The site on this DUF241 domain-containing protein from Mesangiospermae poses a problem of shape and polarity: it is a long, largely nonpolar surface spread across neighbouring helices and interspersed with polar and charged side chains. The binder is an 80-residue miniprotein that lays its first helix along this surface and adds contacts from its second. All structures and binding outcomes here are predictions, untested by experiment.

Target sequence: MEAPITTMKAKSHAHSNSLPSESHPVVVDVEDKLRRLRALETTSSSPSSLCKNLAALKEMYECADNLLQLLDYCSSSNDALSHIKGCVRDLESSLRRKILCKSSLVNEIRDYYISRKQVNKIVCNCFDNMKRMQKSNATLVESDDDLAALESMLNEVEAVSLTVFKSLLSFLYSSKSKPAGWSLVSKLVQSKPVYKEDNIDNGLEALIIKNKSGKKESIDVTQVQKTLKNLKAFEATIQKLEEGLECGFRCLIKTRMSLLNLLNH

Starting binder sequence: MESKKEAEEIQEELAEYFAPLLSLLLEIFKGNGDLDEDLKDVVKEAIKSYGRFILRNPSPDSGDGSFVEEFLDVVEFFEK

Predicted structure:
């Protein structure tokens, strides 16, 4: 469980940079084929179905490159989720110990928010990278062949994937701002909004205020237990998001490799 | 013939990919009930795209049956 995501993060960190000397033959082959297809487009050889087929292949290789960018967003989202899960677990552990010792929580709460600010950097960097992914979609797919249908479907997958990643990253961003959303959907799925991050933030603030008042009130056990319940609910949400991203990551890898294999025949 | 079979296999793999995407959206909605208006529109378009995909490519596997039912519930909700 932790190992797959941590391993992916570590390998992504080591190889996610576009190293010029990438040793993956499929990646190198795709880049060379794209260069050749672009060169064929500039030769004005007359056309008809051969030129349209070459243009369709160029667009399909570009779709494969877009899937690679989606894999990068998935890895960045996993990195953010793993970081949040860690700091949530640390805070839970601190709250459990401090109930018994009745000591101050100020430093532990501060450490939590420092960690959440680090996650915000990951989120912002990912948003910036998404802005650069805006690109032309082929309208060349006029033929009725299987490649035209596949290209259309891949473009829809890309658009939906970007929407999902933007929504996820907005959910992970800790600005103490309220997430905006559709509350009627929550009623339909009968979910409980117990693990909203606002509830966590309010609970932590209440713990700081009472310690600061100097009333020596470590009897706010009810507030600590309520905050622990909200943290556990948030952790459960993070865990489910990690599981969904892992499934999506494996599907994207399989789909990209299947697409590249199709195009190399 | 074999190229058509390979394209159909990729389409099935893409259908498998849509399931975790929708699951992520539903989990985000569950944990946080409100999205801004721009995200609502994009979520509606994503749901419509998935619905069109299912109708064009009926799944031979029943592994996603409960997820399809959750998807249809969300579609019905947004159509109100």
């Amino acid at each position: 469980m932790e190992a797959p995501i941590t391993t992916m993060k570590a390998k992504s960190h080591a190889h996610s940079n576009s190293l010029p000397s990438e040793s993956h033959p499929v990646v190198v082959d795709v880049e060379d084929k794209l260069r050749r297809l672009r060169a064929l487009e500039t030769t004005s050889s007359s056309p008809s179905s051969l030129c349209k087929n070459l243009a369709a292949l160029k667009e399909m290789y570009e779709c494969a490159d877009n899937l690679l960018q989606l894999l990068d967003y998935c890895s960045s989202s996993n990195d953010a989720l793993s970081h949040i899960k860690g700091c949530v677990r640390d805070l839970e552990s601190s709250l459990r110990r401090k109930i018994l010792c009745k000591s101050s929580l100020v430093n532990e709460i501060r450490d939590y928010y420092i960690s959440r600010k680090q996650v915000n950097k990951i989120v912002c960097n990912c948003f910036d990278n998404m802005k650069r992914m805006q690109k032309s979609n082929a309208t060349l797919v006029e033929s009725d062949d299987d490649l035209a249908a596949l290209e259309s479907m891949l473009n829809e997958v890309e658009a939906v994937s970007l929407t999902v990643f933007k929504s996820l990253l907005s959910f992970l961003y800790s600005s103490k701002s309220k997430p905006a959303g559709w509350s009627l959907v929550s009623k339909l799925v009968q979910s409980k909004p117990v693990y909203k991050e606002d509830n966590i933030d309010n609970g932590l603030e209440a713990l700081i205020i009472k310690n600061k008042s100097g009333k020596k009130e470590s009897i706010d056990v009810t507030q600590v237990q309520k905050t622990l319940k909200n943290l556990k609910a948030f952790e459960a949400t993070i865990q489910k998001l990690e599981e969904g991203l892992e499934c999506g990551f494996r599907c994207l890898i399989k789909t990209r490799m299947s697409l590249l294999n199709l195009l190399n025949h | 013939m074999e190229s058509k079979k390979e394209a159909e296999e990729i389409q099935e793999e893409l259908a498998e990919y849509f399931a975790p995407l929708l699951s992520l959206l539903l989990e985000i909605f569950k944990g946080n009930g409100d999205l801004d208006e721009d995200l609502k529109d994009v979520v509606k378009e994503a749901i419509k795209s998935y619905g069109r995909f299912i109708l064009r490519n009926p799944s031979p596997d029943s592994g996603d049956g409960s997820f399809v039912e959750e998807f249809l519930d969300v579609v019905e909700f947004f159509e109100k």

Each variant is built from and compared with the parent, the best design up to that point. Mutations are always in the binder.

The first variant is I28W+F53G. Binder I28 rests against target S167, L168 and F171, and binder F53 against target M153. Predicted binding deteriorates sharply, and the parent is kept. No reliable complex emerges. Tryptophan may be too large for its space, while glycine removes a nonpolar contact and tends to weaken a helix, so either could be responsible.

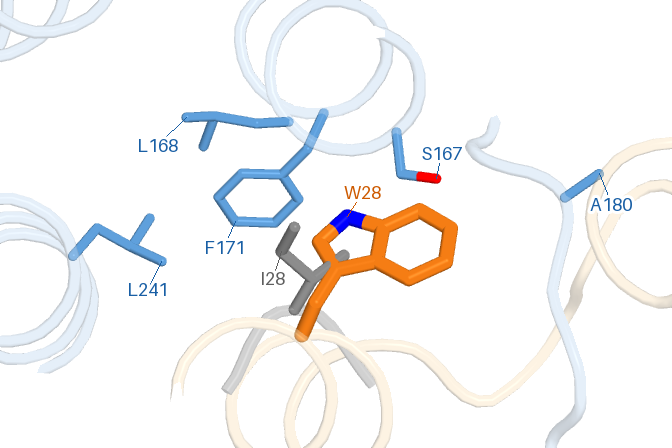
I28W, overlaid on the parent's pose near target S167, L168 and F171, with the old side chain gray, the new one orange and target residues blue. In every panel, a dashed line is a polar contact in that particular model; the discussion ignores those that don't recur across predictions.

L24I alters a first-helix leucine that contacts target V164, L241, G244 and L245. Carrying it, the binder is predicted to attach more firmly, and this variant becomes the parent. I24 keeps the same partners, but the pose shifts: binder P20 reaches target G244 and binder E27 hydrogen-bonds to target T237, while the salt bridge from binder R56 to target E156 is lost. Isoleucine branches closer to the backbone, which may seat the helix better on this nonpolar patch.

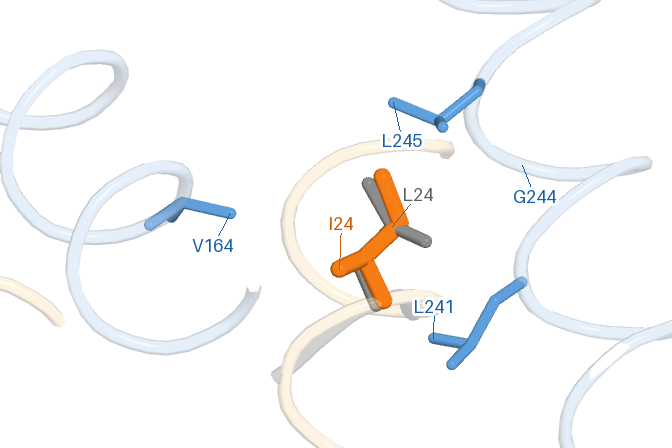
L24I with target V164, L241, G244 and L245.

In F18M+L35Y, the original F18 touches target V157, while the loop residue L35 has no consistent target contact. With both mutations in place, predicted binding rises, and both are carried forward. M18 spans target V157 and V160, whereas Y35 still has no lasting partner. The pose shifts again, adding a salt bridge from binder E16 to target K254 and losing the E27 hydrogen bond. Flexible methionine may suit the valines better than a rigid ring, although the mutations are not tested separately.

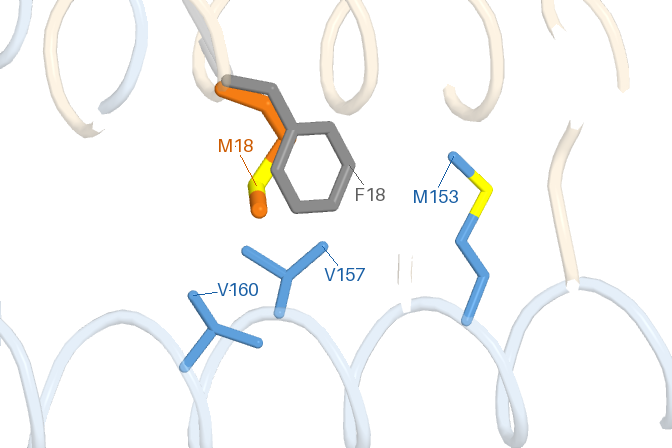
F18M with target M153, V157 and V160.

L14F+L39M changes a leucine nestled among target M153, L154, V157 and T255, and another beside target S170 and F171. The variant is expected to fall far short of the parent and is discarded. M39 retains its neighbours, but F14 now meets target V157, V160 and C251. In the shifted pose, binder I10 loses target L150, S258 and L259. The larger ring plausibly displaces the helix, though a contribution from L39M cannot be excluded.

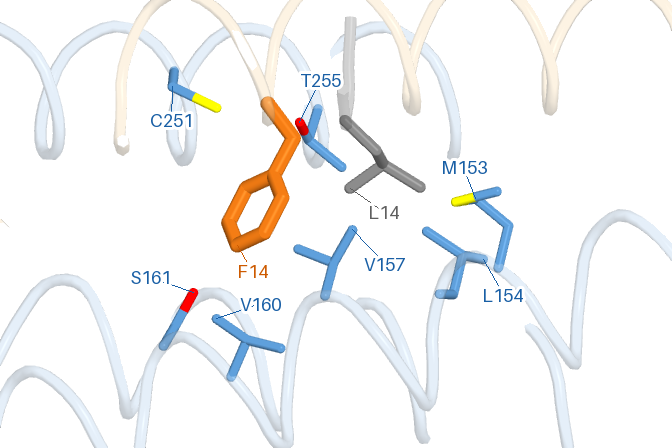
L14F with target M153, L154, V157, V160, C251 and T255.

E6I replaces a glutamate that lies against target L262 and hydrogen-bonds to target H265. The mutation is predicted to destabilize binding and is not retained. I6 still touches L262 but cannot form the hydrogen bond, and binder K4 loses contact with target D146. A nonpolar side chain may be poorly suited to this partly polar end of the site.

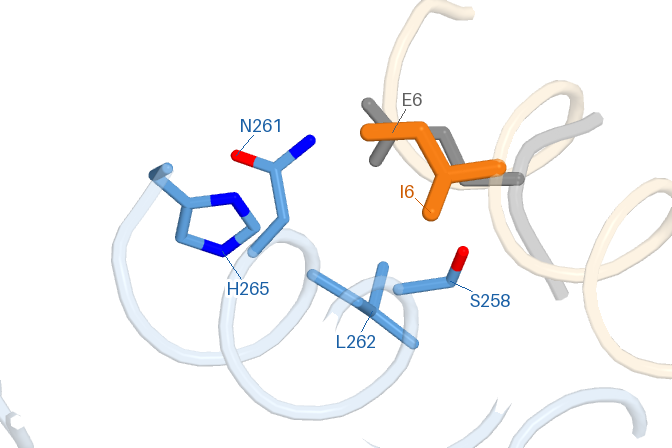
E6I with target S258, N261, L262 and H265.

M18F+F53M exchanges side chains between binder M18, which contacts target V157 and V160, and binder F53, which now covers target M153, E156 and V157. Computed binding deteriorates, leaving the parent unchanged. F18 reaches both valines, but M53 keeps only M153, and binder L39 loses target S170 and F171. Reduced coverage at position 53 is a reasonable explanation, although the return to phenylalanine at 18 may also cost something.

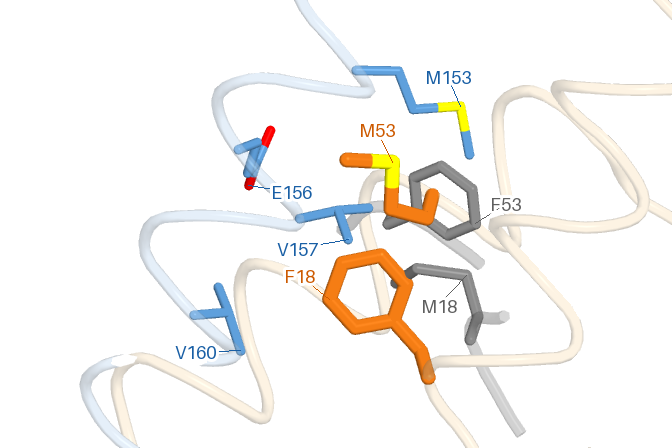
F53M and M18F with target M153, E156, V157 and V160, the parent binder overlaid on the new pose.

K4Y+E6N alters binder K4, next to target D146, and binder E6, which contacts target L262 and H265. Carrying these mutations, the binder is predicted to attach about as firmly as the parent, which is kept. Y4 lies against H265 and N6 only grazes L262, while binder A7 and Q11 gain contact with target L150. These gains may offset the losses. The E6 hydrogen bond therefore appears dispensable, and its loss alone may not explain the E6I result.

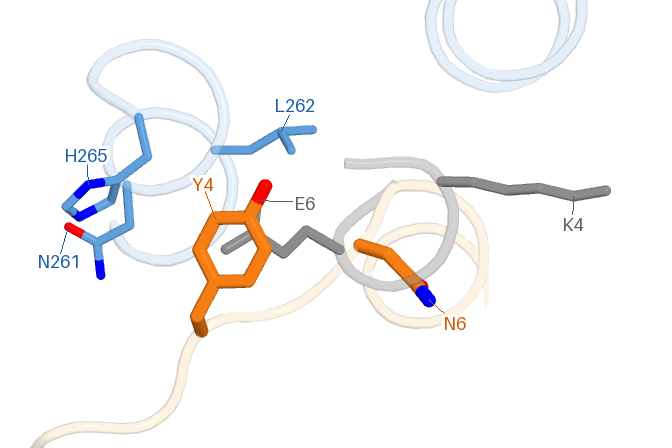
K4Y and E6N with target N261, L262 and H265, the parent binder overlaid on the new pose.

In V43L+N57R, the original V43 is only marginally in touch with target S167, and N57 hydrogen-bonds to target E156. With the pair in place, predicted binding stays roughly level, and neither mutation is adopted. Neither new side chain holds a persistent target contact, so arginine's positive charge yields no salt bridge. Binder S49 forms a hydrogen bond to E156 instead, possibly compensating for the one lost.

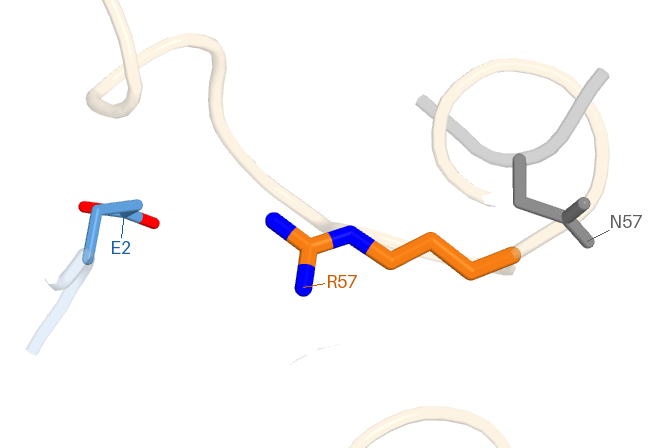
N57R with target E2, the parent binder overlaid on the new pose.

Y17R+R56Q removes a tyrosine that sits among target V157, S161, G248, C251 and L252 and hydrogen-bonds to S161, along with an arginine salt-bridged to target E156. The variant is expected to bind far less well than the parent and is set aside. Its placement on the target is uncertain. Putting a charge into the tyrosine's mostly nonpolar pocket is the likelier cause, since L24I was favored despite losing the R56 salt bridge, but the two effects are not separated.

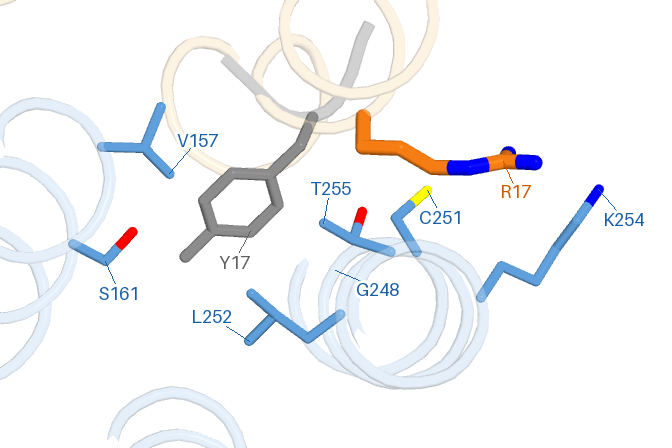
Y17R with target V157, S161, G248, C251 and L252.

E13R+N32R introduces arginine at binder E13, which adjoins target K254 and hydrogen-bonds to target S258, and at binder N32, which skims target F171 and K196. The predicted effect on binding is destabilizing, so the parent stands. R32 rests on F171. R13 preserves the S258 hydrogen bond but brings positive charge close to K254, and the salt bridge from binder E16 to that lysine disappears. Repulsion probably contributes, though R32 may share in the decline.

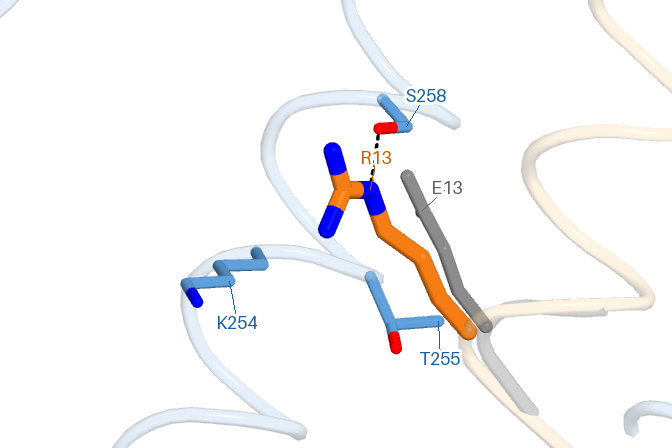
E13R with target K254, T255 and S258.

M18L+N32S changes the methionine over target V157 and V160 and the asparagine lightly touching target F171 and K196. Modelled binding deteriorates, and the variant is dropped. S32 is as peripheral as N32, but L18 has no sustained target contact, and binder V42 loses its backbone hydrogen bond to target S167. Leucine may lack the reach of methionine, although the serine could also matter.

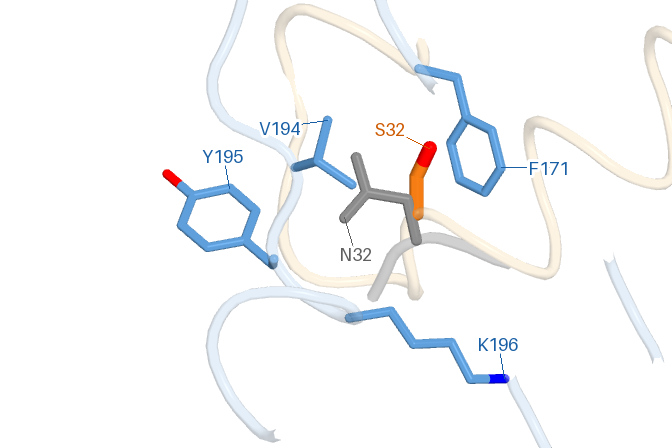
N32S with target F171, V194, Y195 and K196.

In I10N+Y50L, the original I10 is surrounded by target L150, S258, L259 and L262, and Y50 leans on target V160. Carrying both mutations, the binder is predicted to attach much less firmly, and the parent is retained. The complex cannot be modelled with confidence. An amide among leucines would give up favorable interactions with water for little return, while the smaller residue at 50 may further weaken the fit.

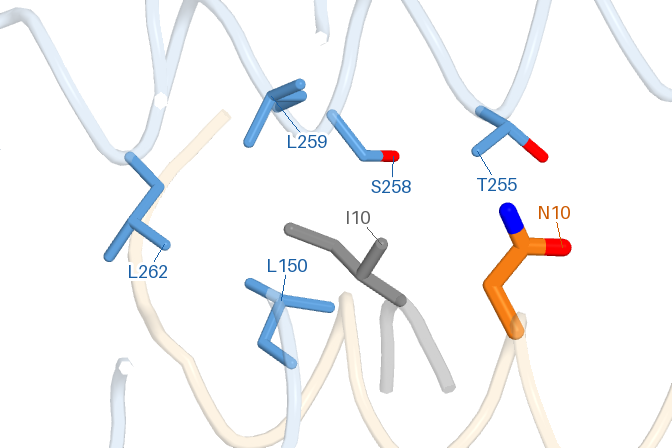
I10N, overlaid on the parent's pose near target L150, S258, L259 and L262.

M18W alone replaces the methionine contacting target V157 and V160. With tryptophan in place, predicted binding falls steeply, and M18 is kept. No dependable binding arrangement is found. The position accommodates methionine and phenylalanine, so the bulkier indole probably exceeds the available space.

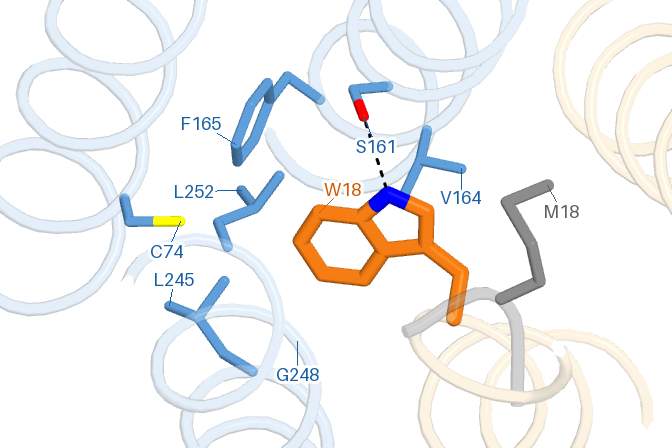
M18W with target S161, V164, F165, L245 and L252.

S3K changes a serine near the binder's N terminus that only brushes target D146 and L262. The variant is expected to roughly equal the parent, which remains in place. K3 makes glancing contact with target L262 and H265 and forms no salt bridge to D146. The position is probably too peripheral for the added charge to matter.

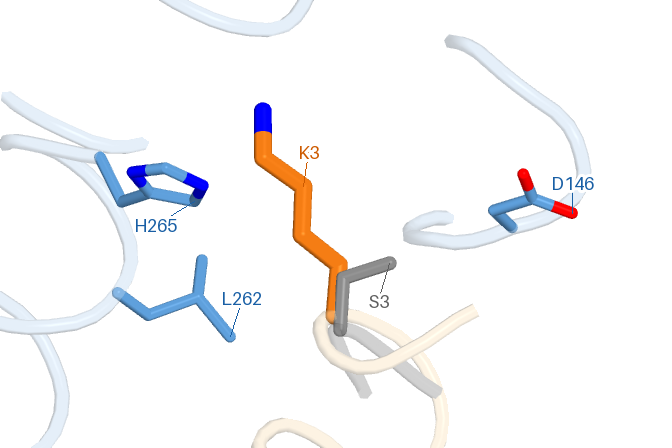
S3K with target D146, L262 and H265.

A15L+V43L enlarges two binder residues at the margin of the interface, A15 near target M153 and V43 near target S167. The pair is predicted to stabilize binding and is carried forward. L15 now lies fully against M153, while L43 remains marginal. Added nonpolar contact at 15 is the likelier source, particularly as V43L appeared earlier in a neutral variant, but A15L is not tested alone.

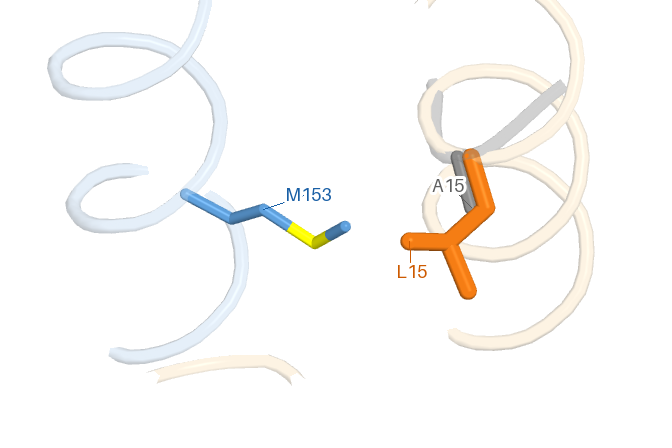
A15L with target M153.

This last variant is the best overall. It carries A15L+F18M+L24I+L35Y+V43L, has a confidently modelled interface, and is predicted to bind far better than the starting design.

Final binder sequence: MESKKEAEEIQEELLEYMAPLLSILLEIFKGNGDYDEDLKDVLKEAIKSYGRFILRNPSPDSGDGSFVEEFLDVVEFFEK

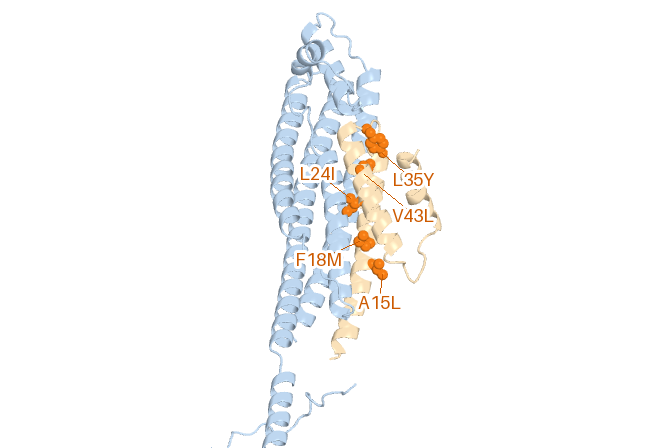
The final complex, with the target pale blue, the binder pale orange and side chains that differ from the start as orange spheres.

The predictions favor a closely fitted nonpolar stripe along the binder's first helix. It runs from I10 among the target's leucines, through L14 and L15 at target M153 and M18 over target V157 and V160, to I24 between target V164 and L245 and I28 beside target F171. Binder Y17 supplies both a ring for its pocket and a hydroxyl for target S161, and F53 adds broad coverage from the second helix. At the edges, the favored designs keep acidic binder residues 13 and 16 near target K254 and hydrogen-bonding or basic partners for target E156. Binder positions 3, 4, 43 and 57 appear more tolerant.

The predictions disfavor tryptophan at binder position 18 and isoleucine at 6. Paired mutations suggest, less conclusively, avoiding larger aromatics at 14 and 28, a polar residue at 10, a charge at 17, a smaller side chain at 53, and positive charge facing target K254.